Client: The target is the lipocalin-like domain-containing protein from Segatella copri: MKTNIVGTWELTHIKGWYWADDEDESHITVDKSPESDDKFRFSLNANGGCIWYDYDAGTWKSYSGITKYELNANILIIKDSYSSGDETDWQTCKRFKIVSIKGNTMICTVCLMDEGDTERLHLRKDKY

The starting nanobody is: EVQLVESGGGLVQAGGSLRLSCVASGIIFSFYSMAWYRQPPGNERDWVATIISRKTKYADSVKGRFTVSRDNAKNTLYLQMNSLEPEDTATYYCWDPDGDIWGQGTLVTVSS

Predicted complex (target, then binder):
């Protein structure tokens, strides 16, 4: 994937479904805008740097730690820095499986335990 | 750095209850998948429960007795354990699968 992912991306919609119970084959359908505790935003810059934003009390606040991203095929990996002796090391924090990027819209899933086909996160690129 | 810290373990008599907490720090958001595992003395880690987005799943041995919940405002995962049995004795860990990050564990001992 050589699609330009540089920019600020914000969760704007959640769509999909998940199983109601392990033993029940019925689903619960999800089709909604994010509520306050669902909201996130991140900026990806051309040099591999990243800024993560949390939504707190009606306001976006940038995470103070130094973060970066990597893109392995369609897996977007967000990493946070930490000190290891006199060196800076990196910890993978989040992984998003990118389903598609079309214009200013990214569709992705959270990369965990083969649940990628249940809920899809719709992110929109900020104009700034 | 994402870090997970469990608390709330201790000694309890069979039939009793405990609530474990796992406080997460670092980059946290609401679609975070988290799990509880336990390691009985001298045994391997066993899966206990998972919360994925809006769904919870439980191991058969704890269904109906244990409940997972999450407070996103406090970045805290909970395990409410009721009707405890001696076989529930274990060190309990929370786990973030995205980063393959484990807490240090909290010991639960259930006496007969």
């Amino acid at each position: 994937m050589k699609t330009n992912i540089v920019g600020t991306w914000e969760l704007t919609h959640i769509k999909g479904w998940y199983w109601a119970d392990d033993e029940d084959e019925s689903h619960i359908t999800v089709d909604k805008s994010p509520e306050s505790d669902d909201k996130f935003r991140f900026s990806l810059n051309a040099n591999g740097g990243c800024i993560w934003y949390d939504y707190d009390a009606g306001t976006w606040k940038s995470y103070s730690g130094i973060t970066k991203y990597e893109l392995n095929a369609n897996i977007l990996i967000i990493k946070d820095s930490y000190s290891s002796g006199d060196e800076t090391d990196w910890q993978t924090c989040k992984r998003f499986k990118i389903v598609s990027i079309k214009g200013n819209t990214m569709i992705c899933t959270v990369c965990l335990m083969d649940e990628g086909d249940t809920e899809r996160l719709h992110l929109r690129k900020d104009k700034y | 750095e994402v870090q997970l810290v469990e608390s709330g373990g201790g000694l309890v008599q069979a039939g009793g209850s405990l609530r474990l907490s796992c406080v997460a720090s670092g980059i946290i958001f609401s679609f975070y998948s988290m799990a509880w595992y336990r390691q009985p003395p001298g045994n391997e880690r066993d899966w206990v429960a998972t919360i994925i987005s809006r769904k919870t799943k439980y191991a058969d041995s704890v269904k109906g007795r244990f409940t997972v919940s999450r407070d996103n405002a406090k970045n805290t995962l909970y395990l409410q354990m009721n009707s405890l049995e001696p076989e529930d004795t274990a060190t309990y860990y929370c786990w973030d699968p995205d980063g393959d990050i484990w807490g240090q564990g909290t010991l639960v001992t259930v006496s007969s």

Consultant: Every structure and outcome here is computed, with binding judged from predicted interfaces rather than measured.

Client: Numbering sequentially along each chain, the first candidate changes the binder's CDR1: Ile27 to Leu, Phe29 to Tyr, Phe31 to Trp and Tyr32 to Leu. What happens?

Consultant: Ile27 rests on target Trp52, Tyr63 and Cys93, and Phe31 on target Leu11, Ile14, Asp38, Phe40 and Leu121. Tyr32 lies against target Lys94, which Phe29 grazes. The prediction is about level, so the starting design remains the parent, our running best. Trp31 hydrogen-bonds to target Asp38's backbone but loses Leu11 and Phe40, while Leu27 adds target Asp80 and Lys94. Gains and losses may cancel.

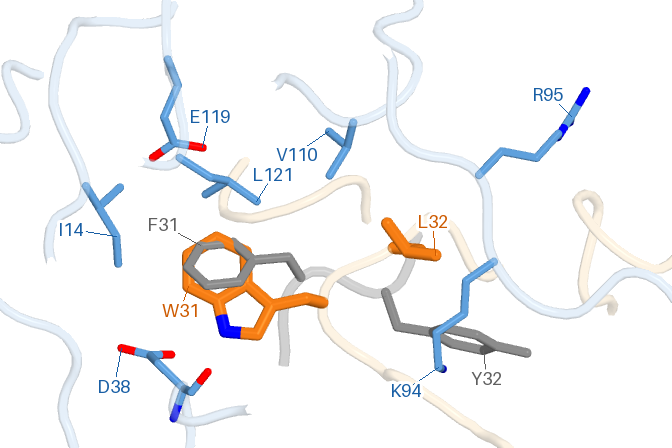
Phe31 to Trp and Tyr32 to Leu near target Ile14, Asp38 and Lys94, with old side chains gray, new ones orange and target residues blue. Here and below, any dashes link polar atoms that lie close in one sampled model; only those that persist from model to model count as bonds in the text.

Client: What about Phe31 to Trp, Pro97 to Asp, Asp98 to Glu and Ile101 to Asn?

Consultant: Beyond Phe31's largely hydrophobic patch, these involve CDR3: Pro97 brushes target Arg95, Asp98 salt-bridges target Lys94, and Ile101 meets target Gln91. The candidate underperforms in silico. No reliable pose emerges, but Trp31 was tolerated before, which casts suspicion on the CDR3 swaps.

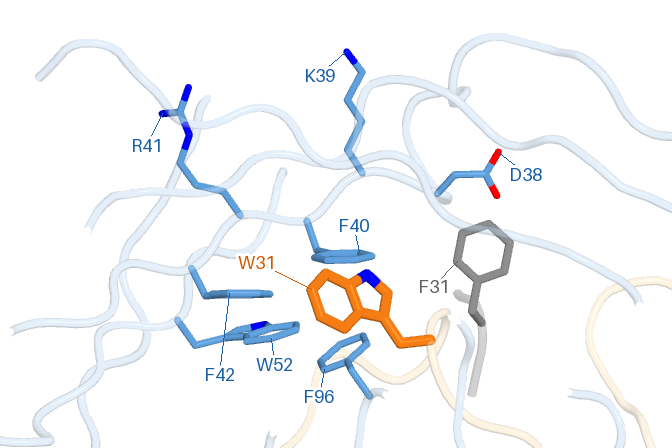
Phe31 to Trp, overlaid on the parent's pose near target Asp38 and Phe40.

Client: And Phe29 to Ile, Phe31 to Trp and Pro97 to Val?

Consultant: Only Phe31 has substantial target contacts. This comes out far behind in the prediction, with its placement uncertain. Losing proline's rigidity might unsettle CDR3, though no swap is isolated.

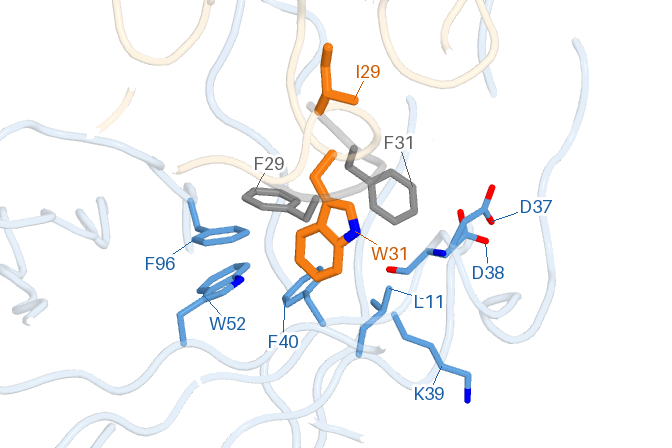
Phe31 to Trp and Phe29 to Ile, overlaid on the parent's pose near target Leu11, Phe40 and Trp52.

Client: Phe29 to Val, Arg54 to Tyr, Lys57 to Arg and Tyr58 to Ser?

Consultant: In CDR2, Arg54 lies on target Tyr18 and pairs with Glu119, close to the like-charged Lys32. The others touch little or nothing. Binding is predicted to be much weaker. Tyrosine cannot keep that salt bridge, but without a trustworthy pose the cause stays open.

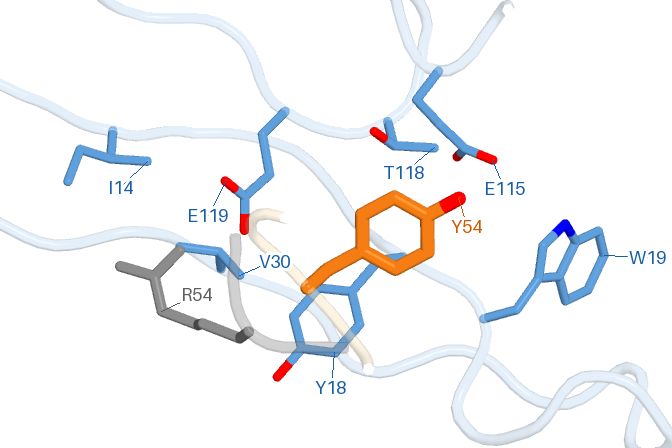
Arg54 to Tyr, overlaid on the parent's pose near target Tyr18 and Glu119.

Client: How about Lys55 to Arg, Asp98 to Trp and Gly99 to Arg?

Consultant: Lys55 leans on target Tyr18, Asp98 pairs with target Lys94, and Gly99 skims target Thr92. The result is far inferior by the score and has no settled pose. Removing an acid and adding a base beside the target's lysine plausibly hurts.

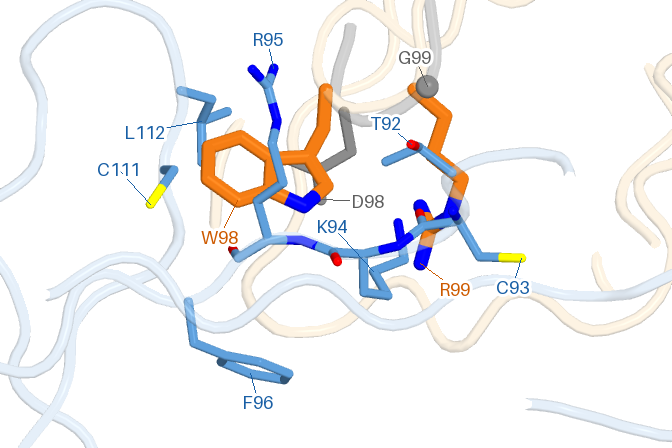
Asp98 to Trp and Gly99 to Arg, overlaid on the parent's pose near target Thr92, Lys94 and Arg95.

Client: Asp98 to Pro alone?

Consultant: Asp98 both presses against target Lys94 and offsets its charge. The swap is predicted to impair binding severely. The pose becomes unreliable; proline removes the charge and constrains the backbone, and either could be responsible.

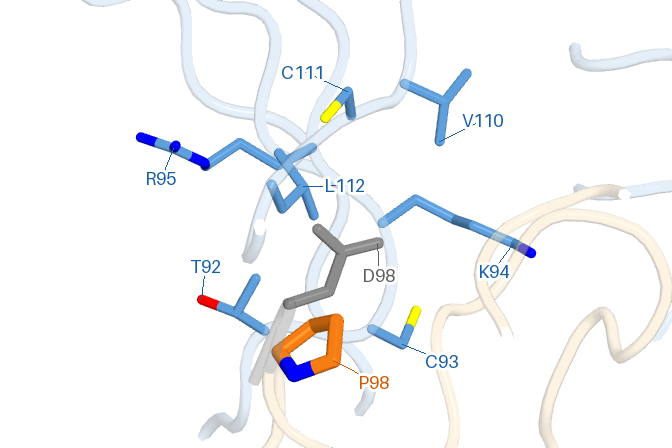
Asp98 to Pro near target Cys93, Lys94 and Arg95.

Client: And Ile101 to Pro?

Consultant: Ile101 sits against target Gln91. This falls far behind in the prediction, with no dependable pose. That seems a lot for such a modest contact, so proline may distort the base of CDR3.

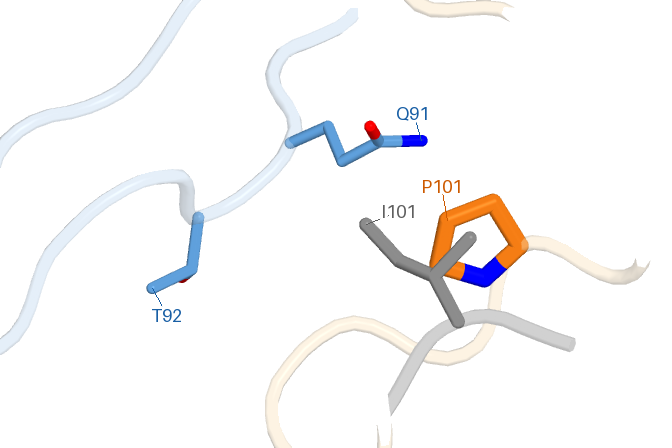
Ile101 to Pro beside target Gln91 and Thr92.

Client: What of Phe29 to Leu, Ser53 to His and Tyr58 to Pro?

Consultant: Ser53 hydrogen-bonds to target Glu119, while the other two contribute little directly. The candidate is predicted to bind more weakly. Its docking is uncertain, but histidine may fit poorly in serine's space, or proline may disturb the fold.

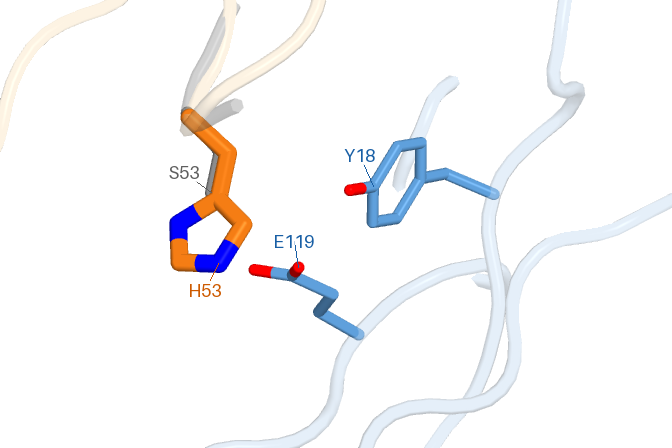
Ser53 to His, overlaid on the parent's pose near target Tyr18 and Glu119.

Client: Ile27 to Glu, Ile28 to Val, Ser53 to Pro and Lys57 to Ile?

Consultant: Ile27 covers target Trp52, Tyr63 and Cys93, Ile28 grazes target Trp52 and Asp54, Ser53 bonds to target Glu119, and Lys57 is free. This underperforms badly in silico and yields no credible pose. Charge on a hydrophobic surface and the loss of serine's hydroxyl are both possible causes.

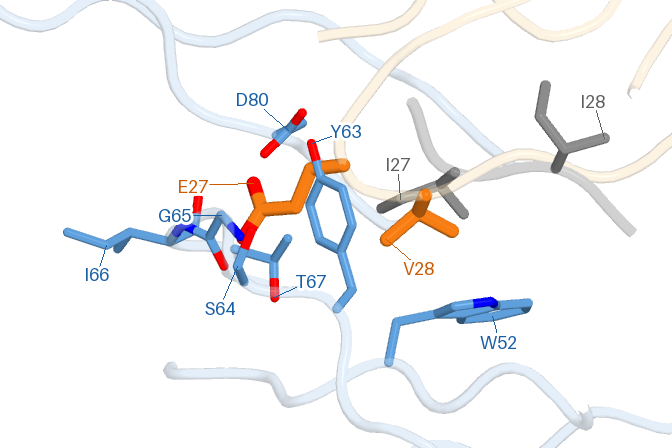
Ile27 to Glu and Ile28 to Val, overlaid on the parent's pose near target Trp52 and Tyr63.

Client: Ile27 to Asp, Phe29 to Ile, Ser33 to Asn and Ser53 to Ala?

Consultant: Ile27 and Ser53 again hold the main contacts, with Ser33 just reaching target Leu112. Predicted binding is greatly impaired. The pose is unresolved, and the same two explanations could apply.

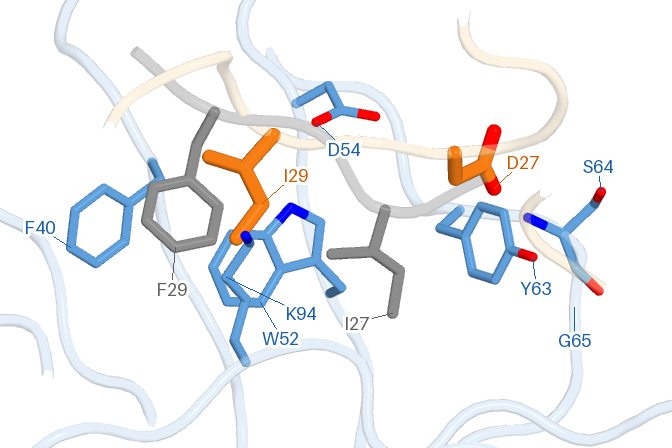
Ile27 to Asp and Phe29 to Ile, overlaid on the parent's pose near target Trp52, Tyr63 and Lys94.

Client: Gly26 to Tyr, Phe29 to Leu, Ile52 to Ala and Asp98 to Glu?

Consultant: Gly26 and Phe29 are peripheral, Ile52 rests on target Met113, and Asp98 pairs with target Lys94. The combination is inferior by the score, with no firm placement. Alanine offers less hydrophobic surface, and glutamate keeps the charge but changes its reach, so either may contribute.

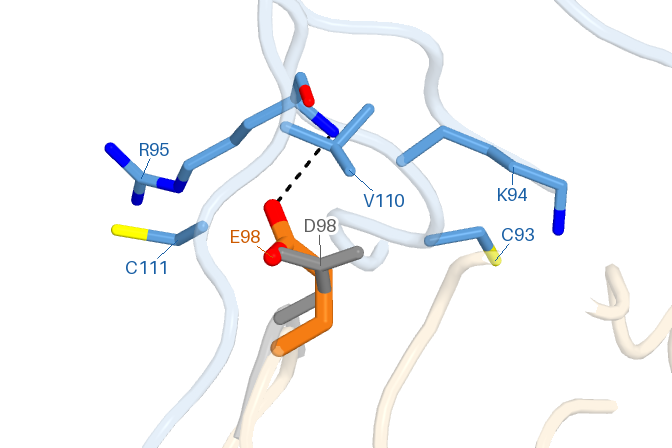
Asp98 to Glu near target Lys94 and Arg95.

Client: Ser53 to His, Arg54 to Leu, Asp98 to Met and Ile101 to Thr?

Consultant: Ser53 and Arg54 engage target Glu119, Asp98 target Lys94, and Ile101 target Gln91. This comes out behind in the prediction. No convincing pose forms, perhaps because charge pairing disappears from both loops at once.

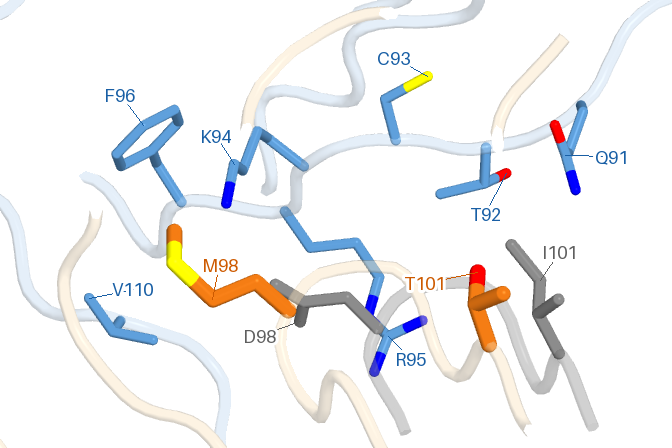
Asp98 to Met and Ile101 to Thr near target Gln91 and Lys94.

Client: Phe29 to Asn, Lys55 to Arg and Lys57 to Glu?

Consultant: Phe29 grazes target Lys94, Lys55 lies on target Tyr18, and Lys57 has no lasting partner. The candidate outperforms the parent in silico and replaces it. Asn29 now meets target Phe40 and Arg55 lies on target Trp19, while Glu57 stays free. Arginine's flat, charged end suits aromatic rings, but the credit cannot be divided.

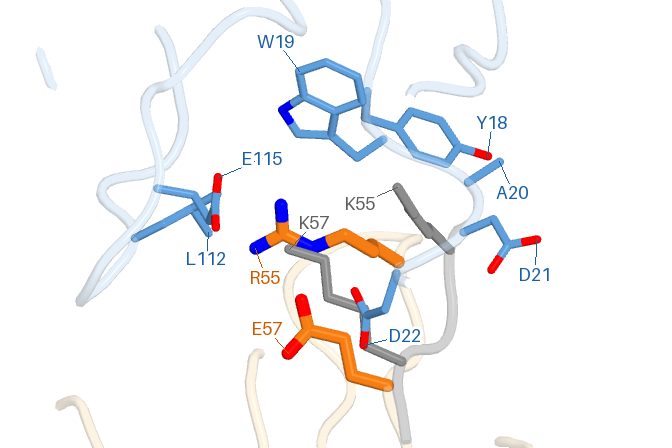
Lys55 to Arg and Lys57 to Glu near target Tyr18, Trp19 and Asp21.

Client: From that parent, Phe31 to Tyr, Tyr32 to Ser, Arg54 to Thr and Glu57 to Lys?

Consultant: Phe31 occupies its hydrophobic patch, Tyr32 now only skims target Cys93 and Lys94, and Glu57 is unpartnered. Arg54 bridges target Asp38 and Glu119, still close to Lys32. The set is predicted to bind more tightly and becomes the parent. Tyr31 keeps most of the patch, and its backbone and Ser32 both hydrogen-bond to target Lys94. The restored Lys57 reaches target Asp21, while Thr54 hardly touches anything. The new bonds and relief from charge repulsion may outweigh the lost salt bridges.

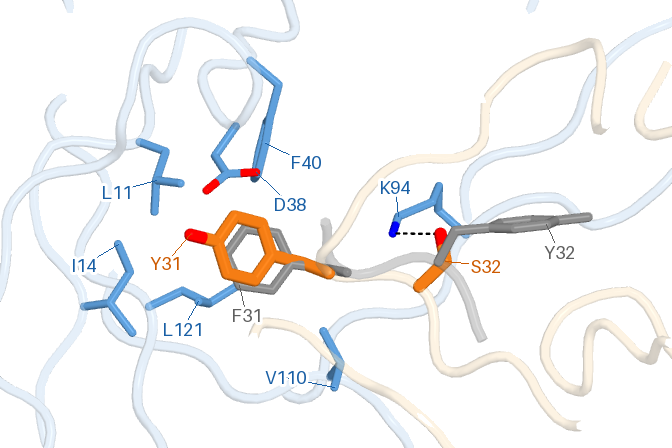
Phe31 to Tyr and Tyr32 to Ser near target Ile14, Asp38, Lys94 and Leu121.

Client: Thr54 to Ser?

Consultant: Thr54 only brushes target Tyr18. The prediction is essentially unchanged, and the parent stays. Serine makes the same faint contact, so the methyl group seems unimportant.

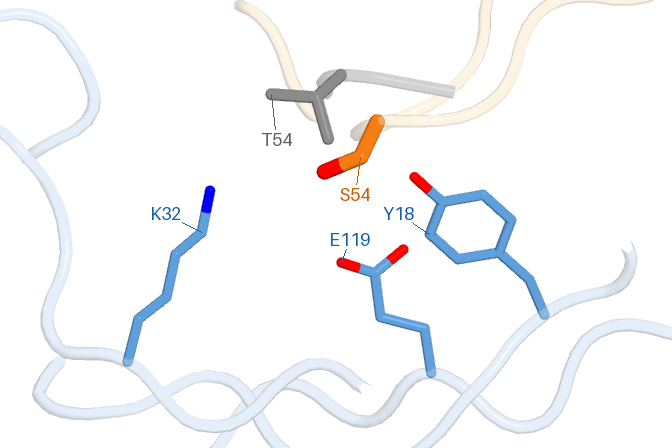
Thr54 to Ser near target Tyr18, Lys32 and Glu119.

Client: Asn29 to Trp?

Consultant: In this parent, Asn29 hydrogen-bonds to target Lys94. The swap is predicted to improve binding and is carried forward. Trp29 itself has no persistent target contact. Instead the pose shifts: binder Ile28 settles on target Trp52, Cys93 and Lys94, while the binder's N-terminus loses some contacts. The benefit is probably indirect, through the seating of CDR1.

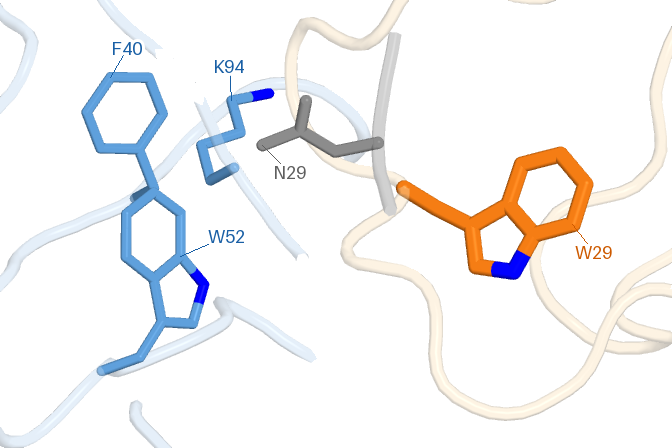
Asn29 to Trp near target Phe40, Trp52 and Lys94.

Client: Thr50 to Leu?

Consultant: Thr50 sits against target Leu112. This is far inferior by the score. Leu50 scarcely reaches Leu112, and binder Ile28 loses its new contacts as Ile27 returns to target Trp52 and Tyr63. The larger side chain may dislodge the pose despite being more hydrophobic.

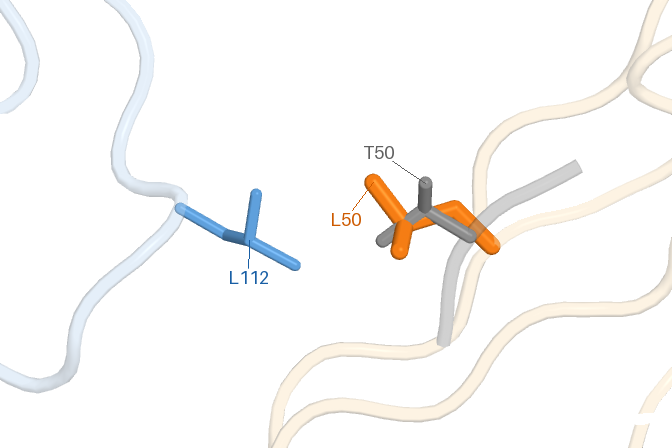
Thr50 to Leu beside target Leu112.

Client: Tyr58 to Arg?

Consultant: Tyr58 now hydrogen-bonds through its backbone to target Asp21. The candidate comes out behind in the prediction. Arg58 keeps that bond and adds a salt bridge, but binder Lys63 loses its own bridge to Asp21. Binder Tyr31 also leaves target Met113, and Ser33 stops packing against target Cys111. The new pairing may simply displace an existing one while loosening CDR1.

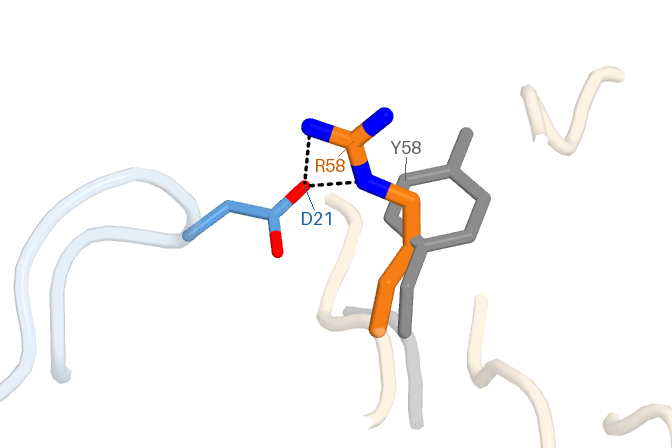
Tyr58 to Arg beside target Asp21.

Client: Which design is best overall?

Consultant: The one with Trp29, Tyr31, Ser32, Thr54 and Arg55. It is far superior to the start by the score, with a confidently predicted interface: EVQLVESGGGLVQAGGSLRLSCVASGIIWSYSSMAWYRQPPGNERDWVATIISTRTKYADSVKGRFTVSRDNAKNTLYLQMNSLEPEDTATYYCWDPDGDIWGQGTLVTVSS

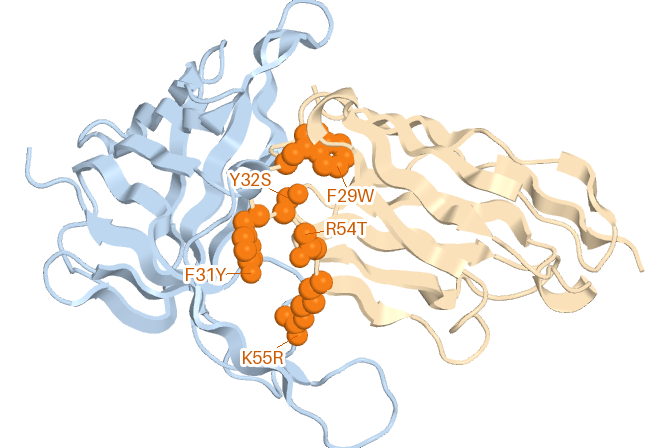
The final complex, target pale blue and binder pale orange, with side chains differing from the start as orange spheres.

Client: What does this target want from a binder?

Consultant: The predictions favor an aromatic residue at binder position 31, against target Ile14, Phe40, Met113 and Leu121, with tyrosine also bonding to Glu119. They favor hydrophobic Ile28 on target Trp52 and Cys93, apparently helped by Trp29. Around target Leu112, they favor Ser33, compact Thr50, Ile52, Trp95 and Pro97.

The favored polar contacts are binder Ser30 with target Asp54, Ser53 with target Asp38, and Asp98 beside target Lys94 and Arg95. Basic residues meet the target's acids: binder Arg55 pairs with Asp117 and Glu119, Lys57 with Asp114, Lys63 with Asp21, and Arg70 with Asp38. Position 54 can be small and polar.

Single swaps argue against proline at binder position 98 or 101, leucine at 50 and arginine at 58. Acids at 27 and replacements for Ser53 also look unfavorable, though that evidence comes only from combined swaps.